Engineer: How does an antibody grip a surface where charged arginines sit among exposed hydrophobic side chains? That is the problem on this Rieske domain-containing protein from Bradymonadales. Numbering runs sequentially along each chain.

The target is: MAGPVVDAVRFVDVAGVDEVVEGEGKIVFVGARRLALFRDGEDVHCIENRCPHAGGFLGLGRVEGCQVRCPRHDWAFDFTTGDCLSDPRYDVRRYPVRVEGGRVLVGVAE

The starting Fv is: VH: EVQLVESGGGLVQPGGSLRLSCAASGFTLDREWIHWVRQAPGKGLEWVGLITPLAEGTIYDPKFQDRATISADNSKNTAYLQMNSLRAEDTAVYYCARDYGDLLGYWGQGTLVTVSS VL: DIQMTQSPSSLSASVGDRVTITCRASRDILNFLNWYQQKPGKAPKVLIYYANRLLEGVPSRFSGSGSGTDYTLTISSLQPEDFATYYCLQDYDPPYTFGQGTKVEIK

In silico complex, binder last:
Amino acid sequence: MAGPVVDAVRFVDVAGVDEVVEGEGKIVFVGARRLALFRDGEDVHCIENRCPHAGGFLGLGRVEGCQVRCPRHDWAFDFTTGDCLSDPRYDVRRYPVRVEGGRVLVGVAE
Amino acid sequence: EVQLVESGGGLVQPGGSLRLSCAASGFTLDREWIHWVRQAPGKGLEWVGLITPLAEGTIYDPKFQDRATISADNSKNTAYLQMNSLRAEDTAVYYCARDYGDLLGYWGQGTLVTVSS
Amino acid sequence: DIQMTQSPSSLSASVGDRVTITCRASRDILNFLNWYQQKPGKAPKVLIYYANRLLEGVPSRFSGSGSGTDYTLTISSLQPEDFATYYCLQDYDPPYTFGQGTKVEIK
């Protein structure tokens, strides 16, 4: 089951598309809020940065295919769906992404 | 606006117990990481523990694990810290804080607990 | 547990001085280091997160630097409102731990 998606009211420029490298996450900021970007081919995905288990930073996690493993306790998340593969009660929120003019825009509430 | 208001402090005898409350407004508490931090008079800050979103878990500094319990009541948008077996060194101002963007960005005003015979 | 050693424990300075406060972690904390300011009778207030990012509304005279185990808060030109106690906090691995604080006083 996919994690919940933020119902965006505005899009915020957070990075250049070339800054999001296949095989690794990128932490970006909307204000002081941290989110994690991941690349899957031509697509860019955005999820919550904080692992819901013990608060490890998913943007620093080990990426394998479409999955990222939290560096703290190795919990696995599919960043294309937000699914927590280690415990399905802990799916992470997804944020809408647009790529426009070489920029990554993330949809946020308010 | 986001607010956190602690209450339930006061004077307690050694060996006693207290339950502190952290009432939240301006956000839904059960979707957030809520931390408890304390500060003895004239001393530094000391992290006590946290409760995870949806109250699925708690994490404590080991020195408190046997006698502290963090919980939440979603219907009241309130987190709690229960402290048992209180000692004089537990005298402190106790703060709750919301984890904002992976940092402790919103703090309540604190509530003073005095443990004295 | 990750131990944070903050220095100095206090310092005296004049308005306009450059002030430097350091924190050393007992192991790599990957820039998950925040700086807080606390005035007497008040809750702490965050200044800097992720080692070097200034929270919106915090004056630009505050800056953070460092990586790995060694981190620094700098106030480039001390102002009267900056006399306070400063704490670092690692939020990399629980239990999260503060440095013991640095009291910045008027000379």

Analyst: The structures and binding effects discussed here all come from computation, and none is measured.

Engineer: Is heavy Leu103Arg + light Tyr92Gln, in the two CDR3 loops, likely to gain or lose affinity?

Analyst: Likely to lose it. Leucine packs against target Ala32, and the tyrosine's backbone hydrogen-bonds to target Arg72. The variant has no reliable placement, and neither replacement can be singled out.

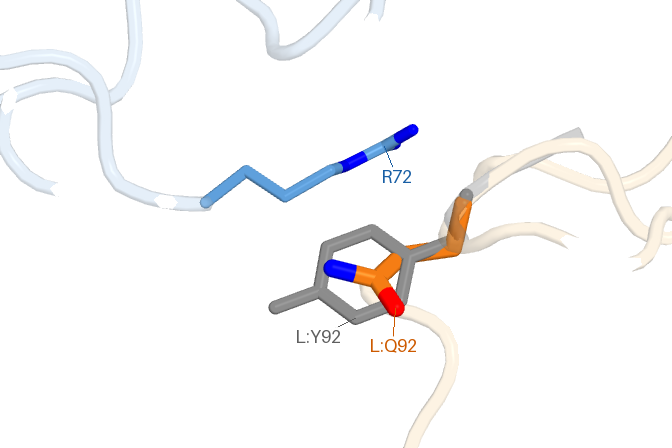
Light Tyr92Gln is overlaid on the parent pose by target Arg72, with the old side chain gray, the new orange and the target blue. Throughout, dashed lines are the polar contacts of just the one model drawn; the description keeps to bonds found in a majority of the models.

Engineer: Is binding preserved with heavy Leu54His, in CDR-H2?

Analyst: Preserved and improved, by prediction, so this becomes the parent sequence. Neither residue touches the target steadily. Heavy Trp33 gains contact with target Cys51 and light Phe32 loses target Leu60, which doesn't clearly explain the gain.

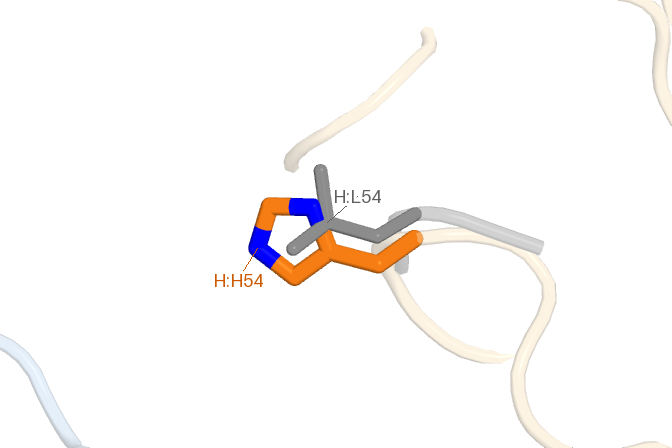
Heavy Leu54His is shown with no target residue near enough to draw.

Engineer: Is heavy Asp99Trp, in CDR-H3, worse at binding than the parent sequence?

Analyst: Yes, it is predicted to be worse. A salt bridge to target Arg50 gives way to packing, and heavy Gly101 loses its backbone hydrogen bond to target Arg34. New hydrogen bonds elsewhere apparently don't compensate.

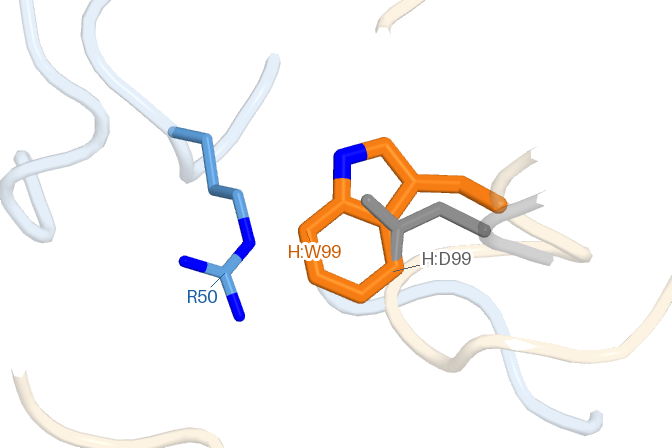
Heavy Asp99Trp is shown with target Arg50.

Engineer: Might heavy Thr52Ser + heavy Gly101Asp + light Phe32Thr bind more poorly?

Analyst: Yes, poorer binding is expected. Heavy Asp101 gains a salt bridge to target Arg33 but loses glycine's backbone bond. Light Thr32, in CDR-L1, keeps target Phe57 but loses Arg34, and heavy Ser52 gives up glancing contacts. Heavy Asp102 also loses its salt bridge to target Arg34, so a looser hold on that arginine may be the shared cost.

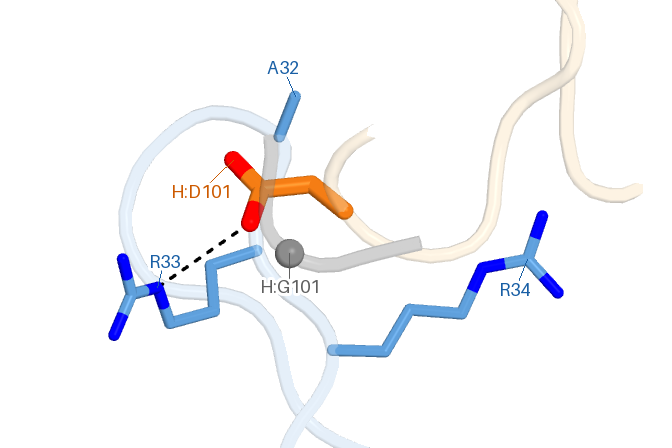
Heavy Gly101Asp is shown with target Ala32, Arg33 and Arg34.

Engineer: Does light Asp91Asn, in CDR-L3, gain or lose affinity?

Analyst: It is likely to lose a great deal. Aspartate forms a salt bridge with target Arg34, and the variant has no dependable binding geometry. Asparagine is nearly the same size, which points to the missing charge.

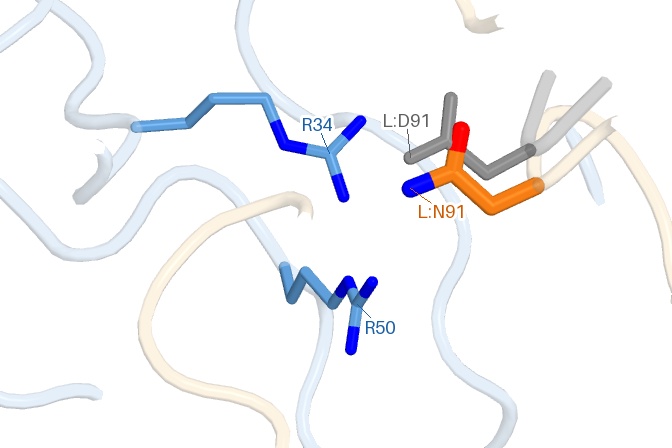
Light Asp91Asn is shown with target Arg34 and Arg50.

Engineer: Is binding preserved with light Phe32Tyr + light Tyr49Asn?

Analyst: No, predicted binding falls sharply. Light Phe32 lies against target Arg34 and Phe57. Light Tyr49, a framework residue, covers target Phe29, Gly31 and Ala32 and hydrogen-bonds to the Gly31 backbone. The new contacts are uncertain, and either the added hydroxyl or the lost ring could be responsible.

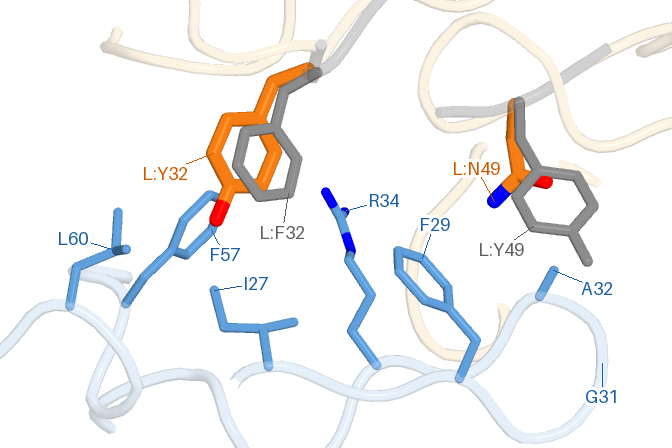
Light Phe32Tyr + light Tyr49Asn is overlaid on the parent pose near target Phe29, Gly31, Arg34 and Phe57.

Engineer: Is light Asp93Gln, in CDR-L3, worse than the parent sequence?

Analyst: Yes, far worse in the prediction. Aspartate pairs with target Arg72, and the variant settles into no clear arrangement. Glutamine can hydrogen-bond, but this position probably needs a negative charge.

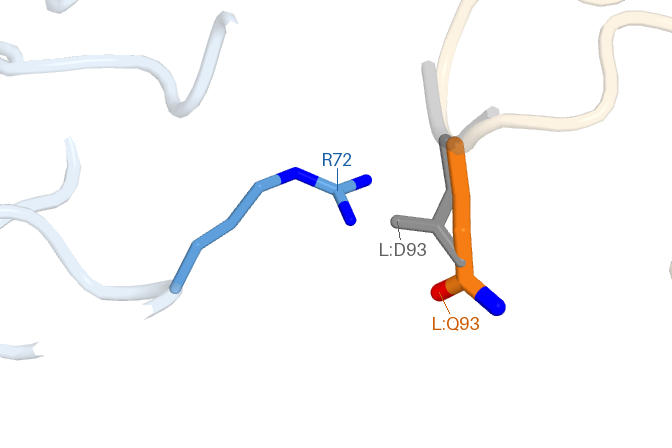
Light Asp93Gln is overlaid on the parent pose by target Arg72.

Engineer: Might heavy Arg31Phe, in CDR-H1, bind more poorly?

Analyst: Yes, weaker binding is expected. The arginine sits near target Arg93, so removing a like charge might seem helpful. Yet the variant can't be placed reliably, and the contacts don't explain the loss.

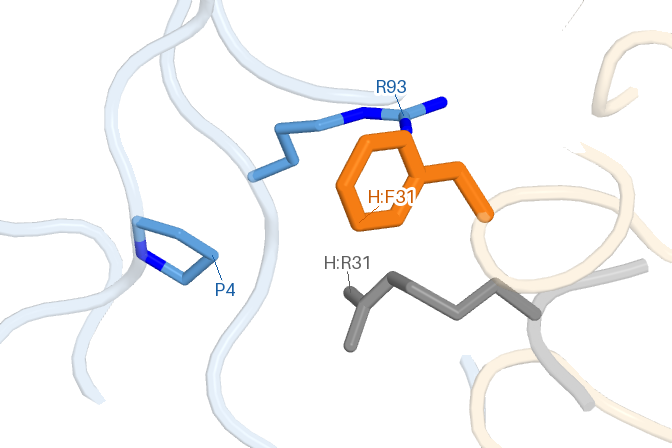
Heavy Arg31Phe is shown with target Pro4 and Arg93.

Engineer: Which way does affinity move with heavy Leu103Ala + light Arg53Lys?

Analyst: It is likely to drop steeply. The leucine meets target Ala32, while the arginine, in CDR-L2, rests on target Phe29. Alanine is shorter and lysine lacks arginine's flat end, so both could lose packing, though the variant's structure is uncertain.

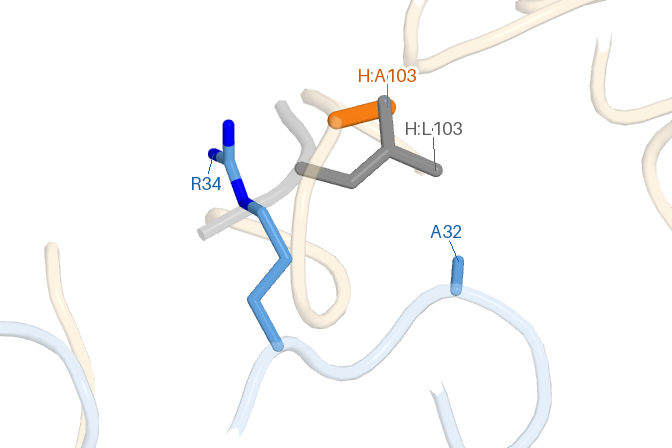
Heavy Leu103Ala is overlaid on the parent pose by target Ala32 and Arg34.

Engineer: Does heavy Gly101Pro, in CDR-H3, preserve binding?

Analyst: No, modelled binding is reduced, with no trustworthy pose. Glycine bonds backbone to backbone with target Arg34. Proline has no amide hydrogen and restricts the loop, which may prevent such pairing.

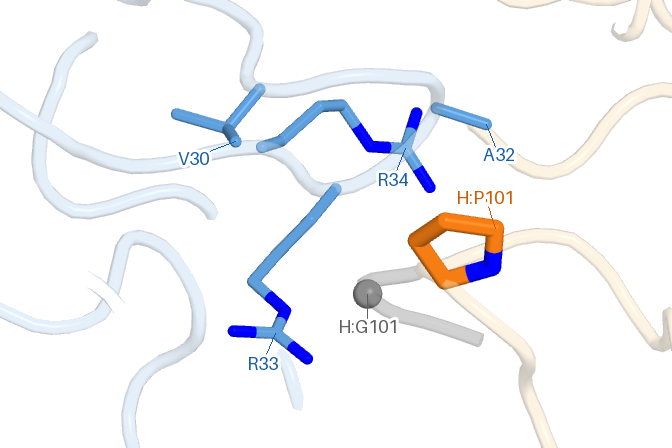
Heavy Gly101Pro is shown with target Val30, Ala32, Arg33 and Arg34.

Engineer: Is light Phe32Arg worse than the parent sequence?

Analyst: Yes, it is predicted to be much worse. The ring against target Arg34 and Phe57 is gone, and the new contacts are unresolved. A positive charge beside that target arginine is plausibly repelled.

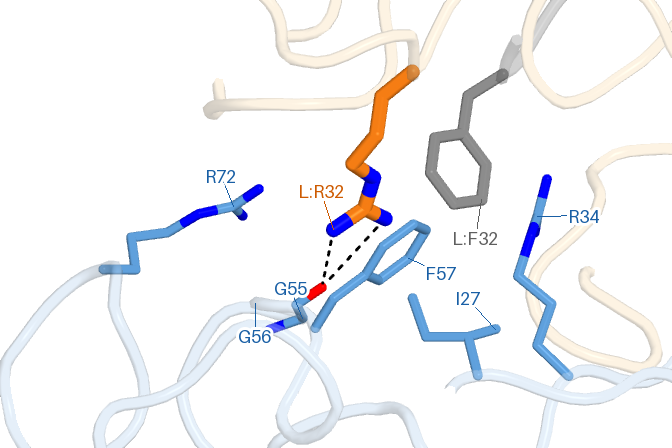
Light Phe32Arg is shown with target residues including Ile27, Arg34, Phe57 and Arg72.

Engineer: Might heavy Gly101Leu + light Arg53Ser + light Leu55Gly bind more poorly?

Analyst: Yes, much poorer binding is expected. The original residues respectively bond to the backbone of target Arg34, lean on target Phe29 and graze target Ala32. Trimming two CDR-L2 side chains may cost packing, but without a credible pose the three effects can't be separated.

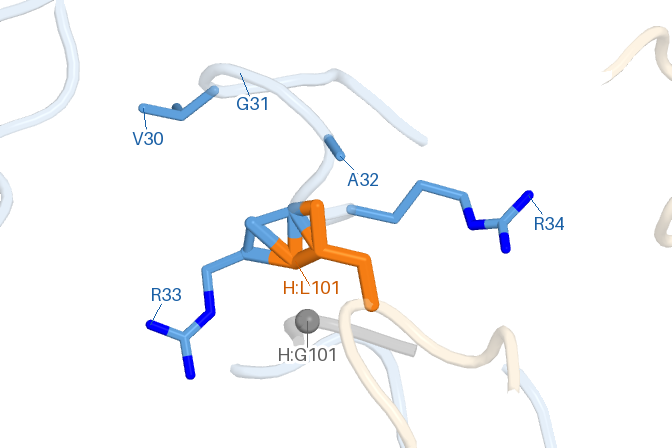
Heavy Gly101Leu is shown with target Val30 through Arg34.

Engineer: Is light Tyr49His + light Tyr50Val likely to gain or lose affinity?

Analyst: Likely to lose it, by a wide margin. Both tyrosines touch target Phe29, and light Tyr49 also bonds to the target Gly31 backbone. The variant's placement is unclear, but smaller side chains probably cover this patch less well.

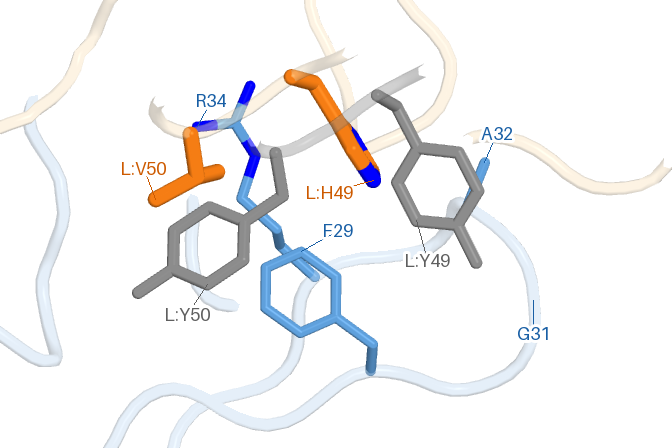
Light Tyr49His + light Tyr50Val is shown with target Phe29, Gly31, Ala32 and Arg34.

Engineer: Is binding preserved with heavy Thr52Lys, in CDR-H2?

Analyst: Preserved and improved in the prediction, making this the parent sequence. Threonine only brushes target Pro52 and His53, whereas the longer lysine reaches a salt bridge with target Glu48. Heavy Arg31 also gains contacts, including a salt bridge to target Asp91. These charge pairs seem to outweigh lost packing against target Gly55 and Tyr90.

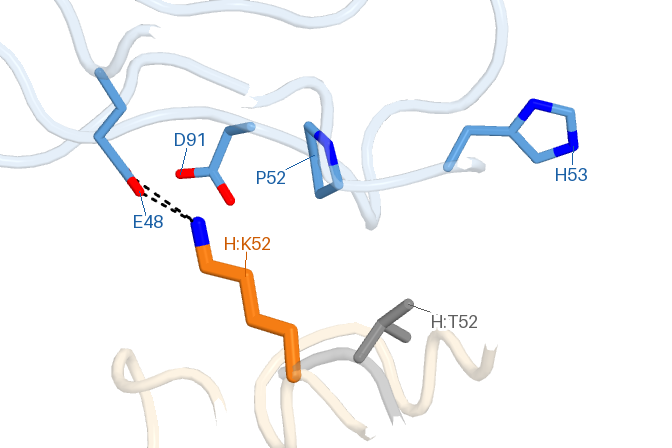
Heavy Thr52Lys is shown with target Glu48, Pro52, His53 and Asp91.

Engineer: Is heavy Ala55Pro + heavy Gly101Glu + light Tyr92Phe worse than that parent sequence?

Analyst: No, it is predicted to be better, and all three carry forward. Heavy Pro55, in CDR-H2, extends packing from target Tyr90 to Arg89, and light Phe92 adds target Leu60 to Phe57. Heavy Glu101 shifts the backbone bond from target Arg34 to Arg33 and forms a salt bridge there. Unlike the earlier aspartate, it has both charge pairing and a backbone bond, which may help, though no replacement is isolated. Heavy Arg31 loses its recent contacts.

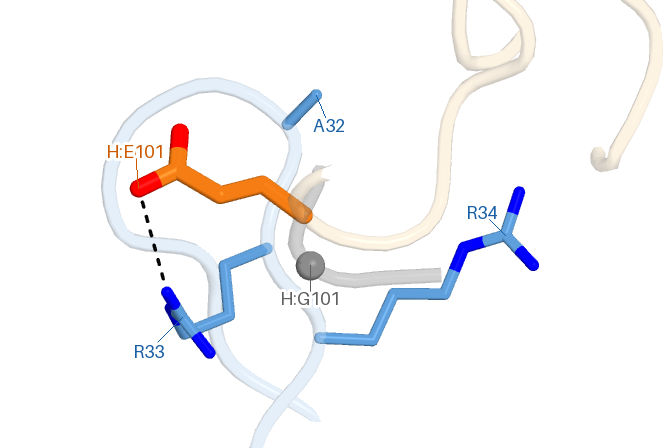
Heavy Gly101Glu is shown with target Ala32, Arg33 and Arg34.

Engineer: Might light Phe92Ile + light Pro94Ser, both in CDR-L3, bind more poorly?

Analyst: No, it is expected to bind better, and both are kept. Isoleucine retains target Phe57 but lets go of Leu60. Where proline only rests against target Arg72, serine hydrogen-bonds to it through both backbone and side chain. That may suit the arginine better, but the gain belongs to the pair.

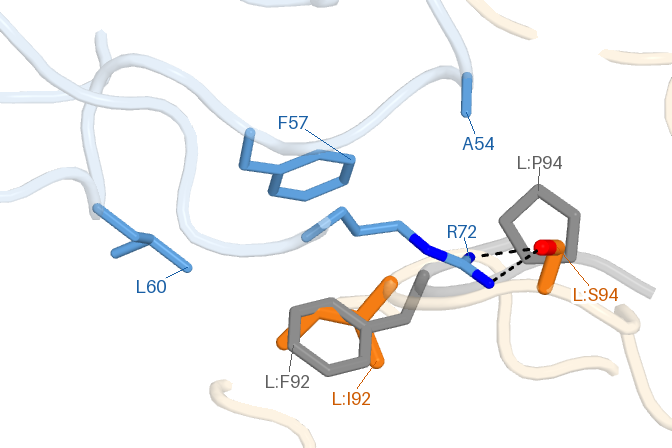
Light Phe92Ile + light Pro94Ser is shown with target Ala54, Phe57, Leu60 and Arg72.

Engineer: Which design comes out best overall?

Analyst: That one, with predicted binding far better than the start and a confidently modelled interface. It carries heavy Thr52Lys + Leu54His + Ala55Pro + Gly101Glu and light Tyr92Ile + Pro94Ser.

Its sequence is: VH: EVQLVESGGGLVQPGGSLRLSCAASGFTLDREWIHWVRQAPGKGLEWVGLIKPHPEGTIYDPKFQDRATISADNSKNTAYLQMNSLRAEDTAVYYCARDYEDLLGYWGQGTLVTVSS VL: DIQMTQSPSSLSASVGDRVTITCRASRDILNFLNWYQQKPGKAPKVLIYYANRLLEGVPSRFSGSGSGTDYTLTISSLQPEDFATYYCLQDIDSPYTFGQGTKVEIK

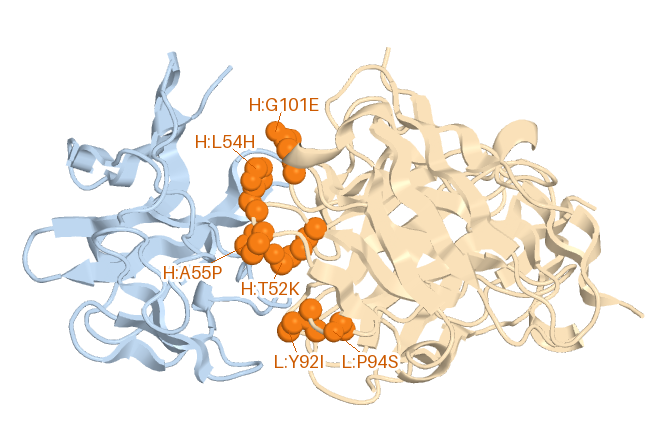
The final complex shows the target in pale blue and the binder in pale orange, with side chains that differ from the start as orange spheres.

Engineer: What does this target want from a binder?

Analyst: The predictions favor acids facing its arginines: heavy Asp99 at target Arg50, light Asp91 at target Arg34, and light Asp93 at target Arg72, supported by light Ser94. They also favor broad packing surfaces: light Phe32 against target Arg34 and Phe57, and light Tyr49, Tyr50 and Arg53 with heavy Leu103 over target Phe29 to Ala32.

Lysine suits heavy 52 and glutamate fits heavy 101, although neither keeps its salt bridge in the final model. There, the lysine bonds to the target Pro52 backbone and the glutamate lies against target Arg33.

The predictions argue against neutralizing the three aspartates, putting a positive charge at light 32 or placing proline at heavy 101. Shrinking the side chains around target Phe29 and Ala32 also looks costly, though that evidence comes only from combined replacements.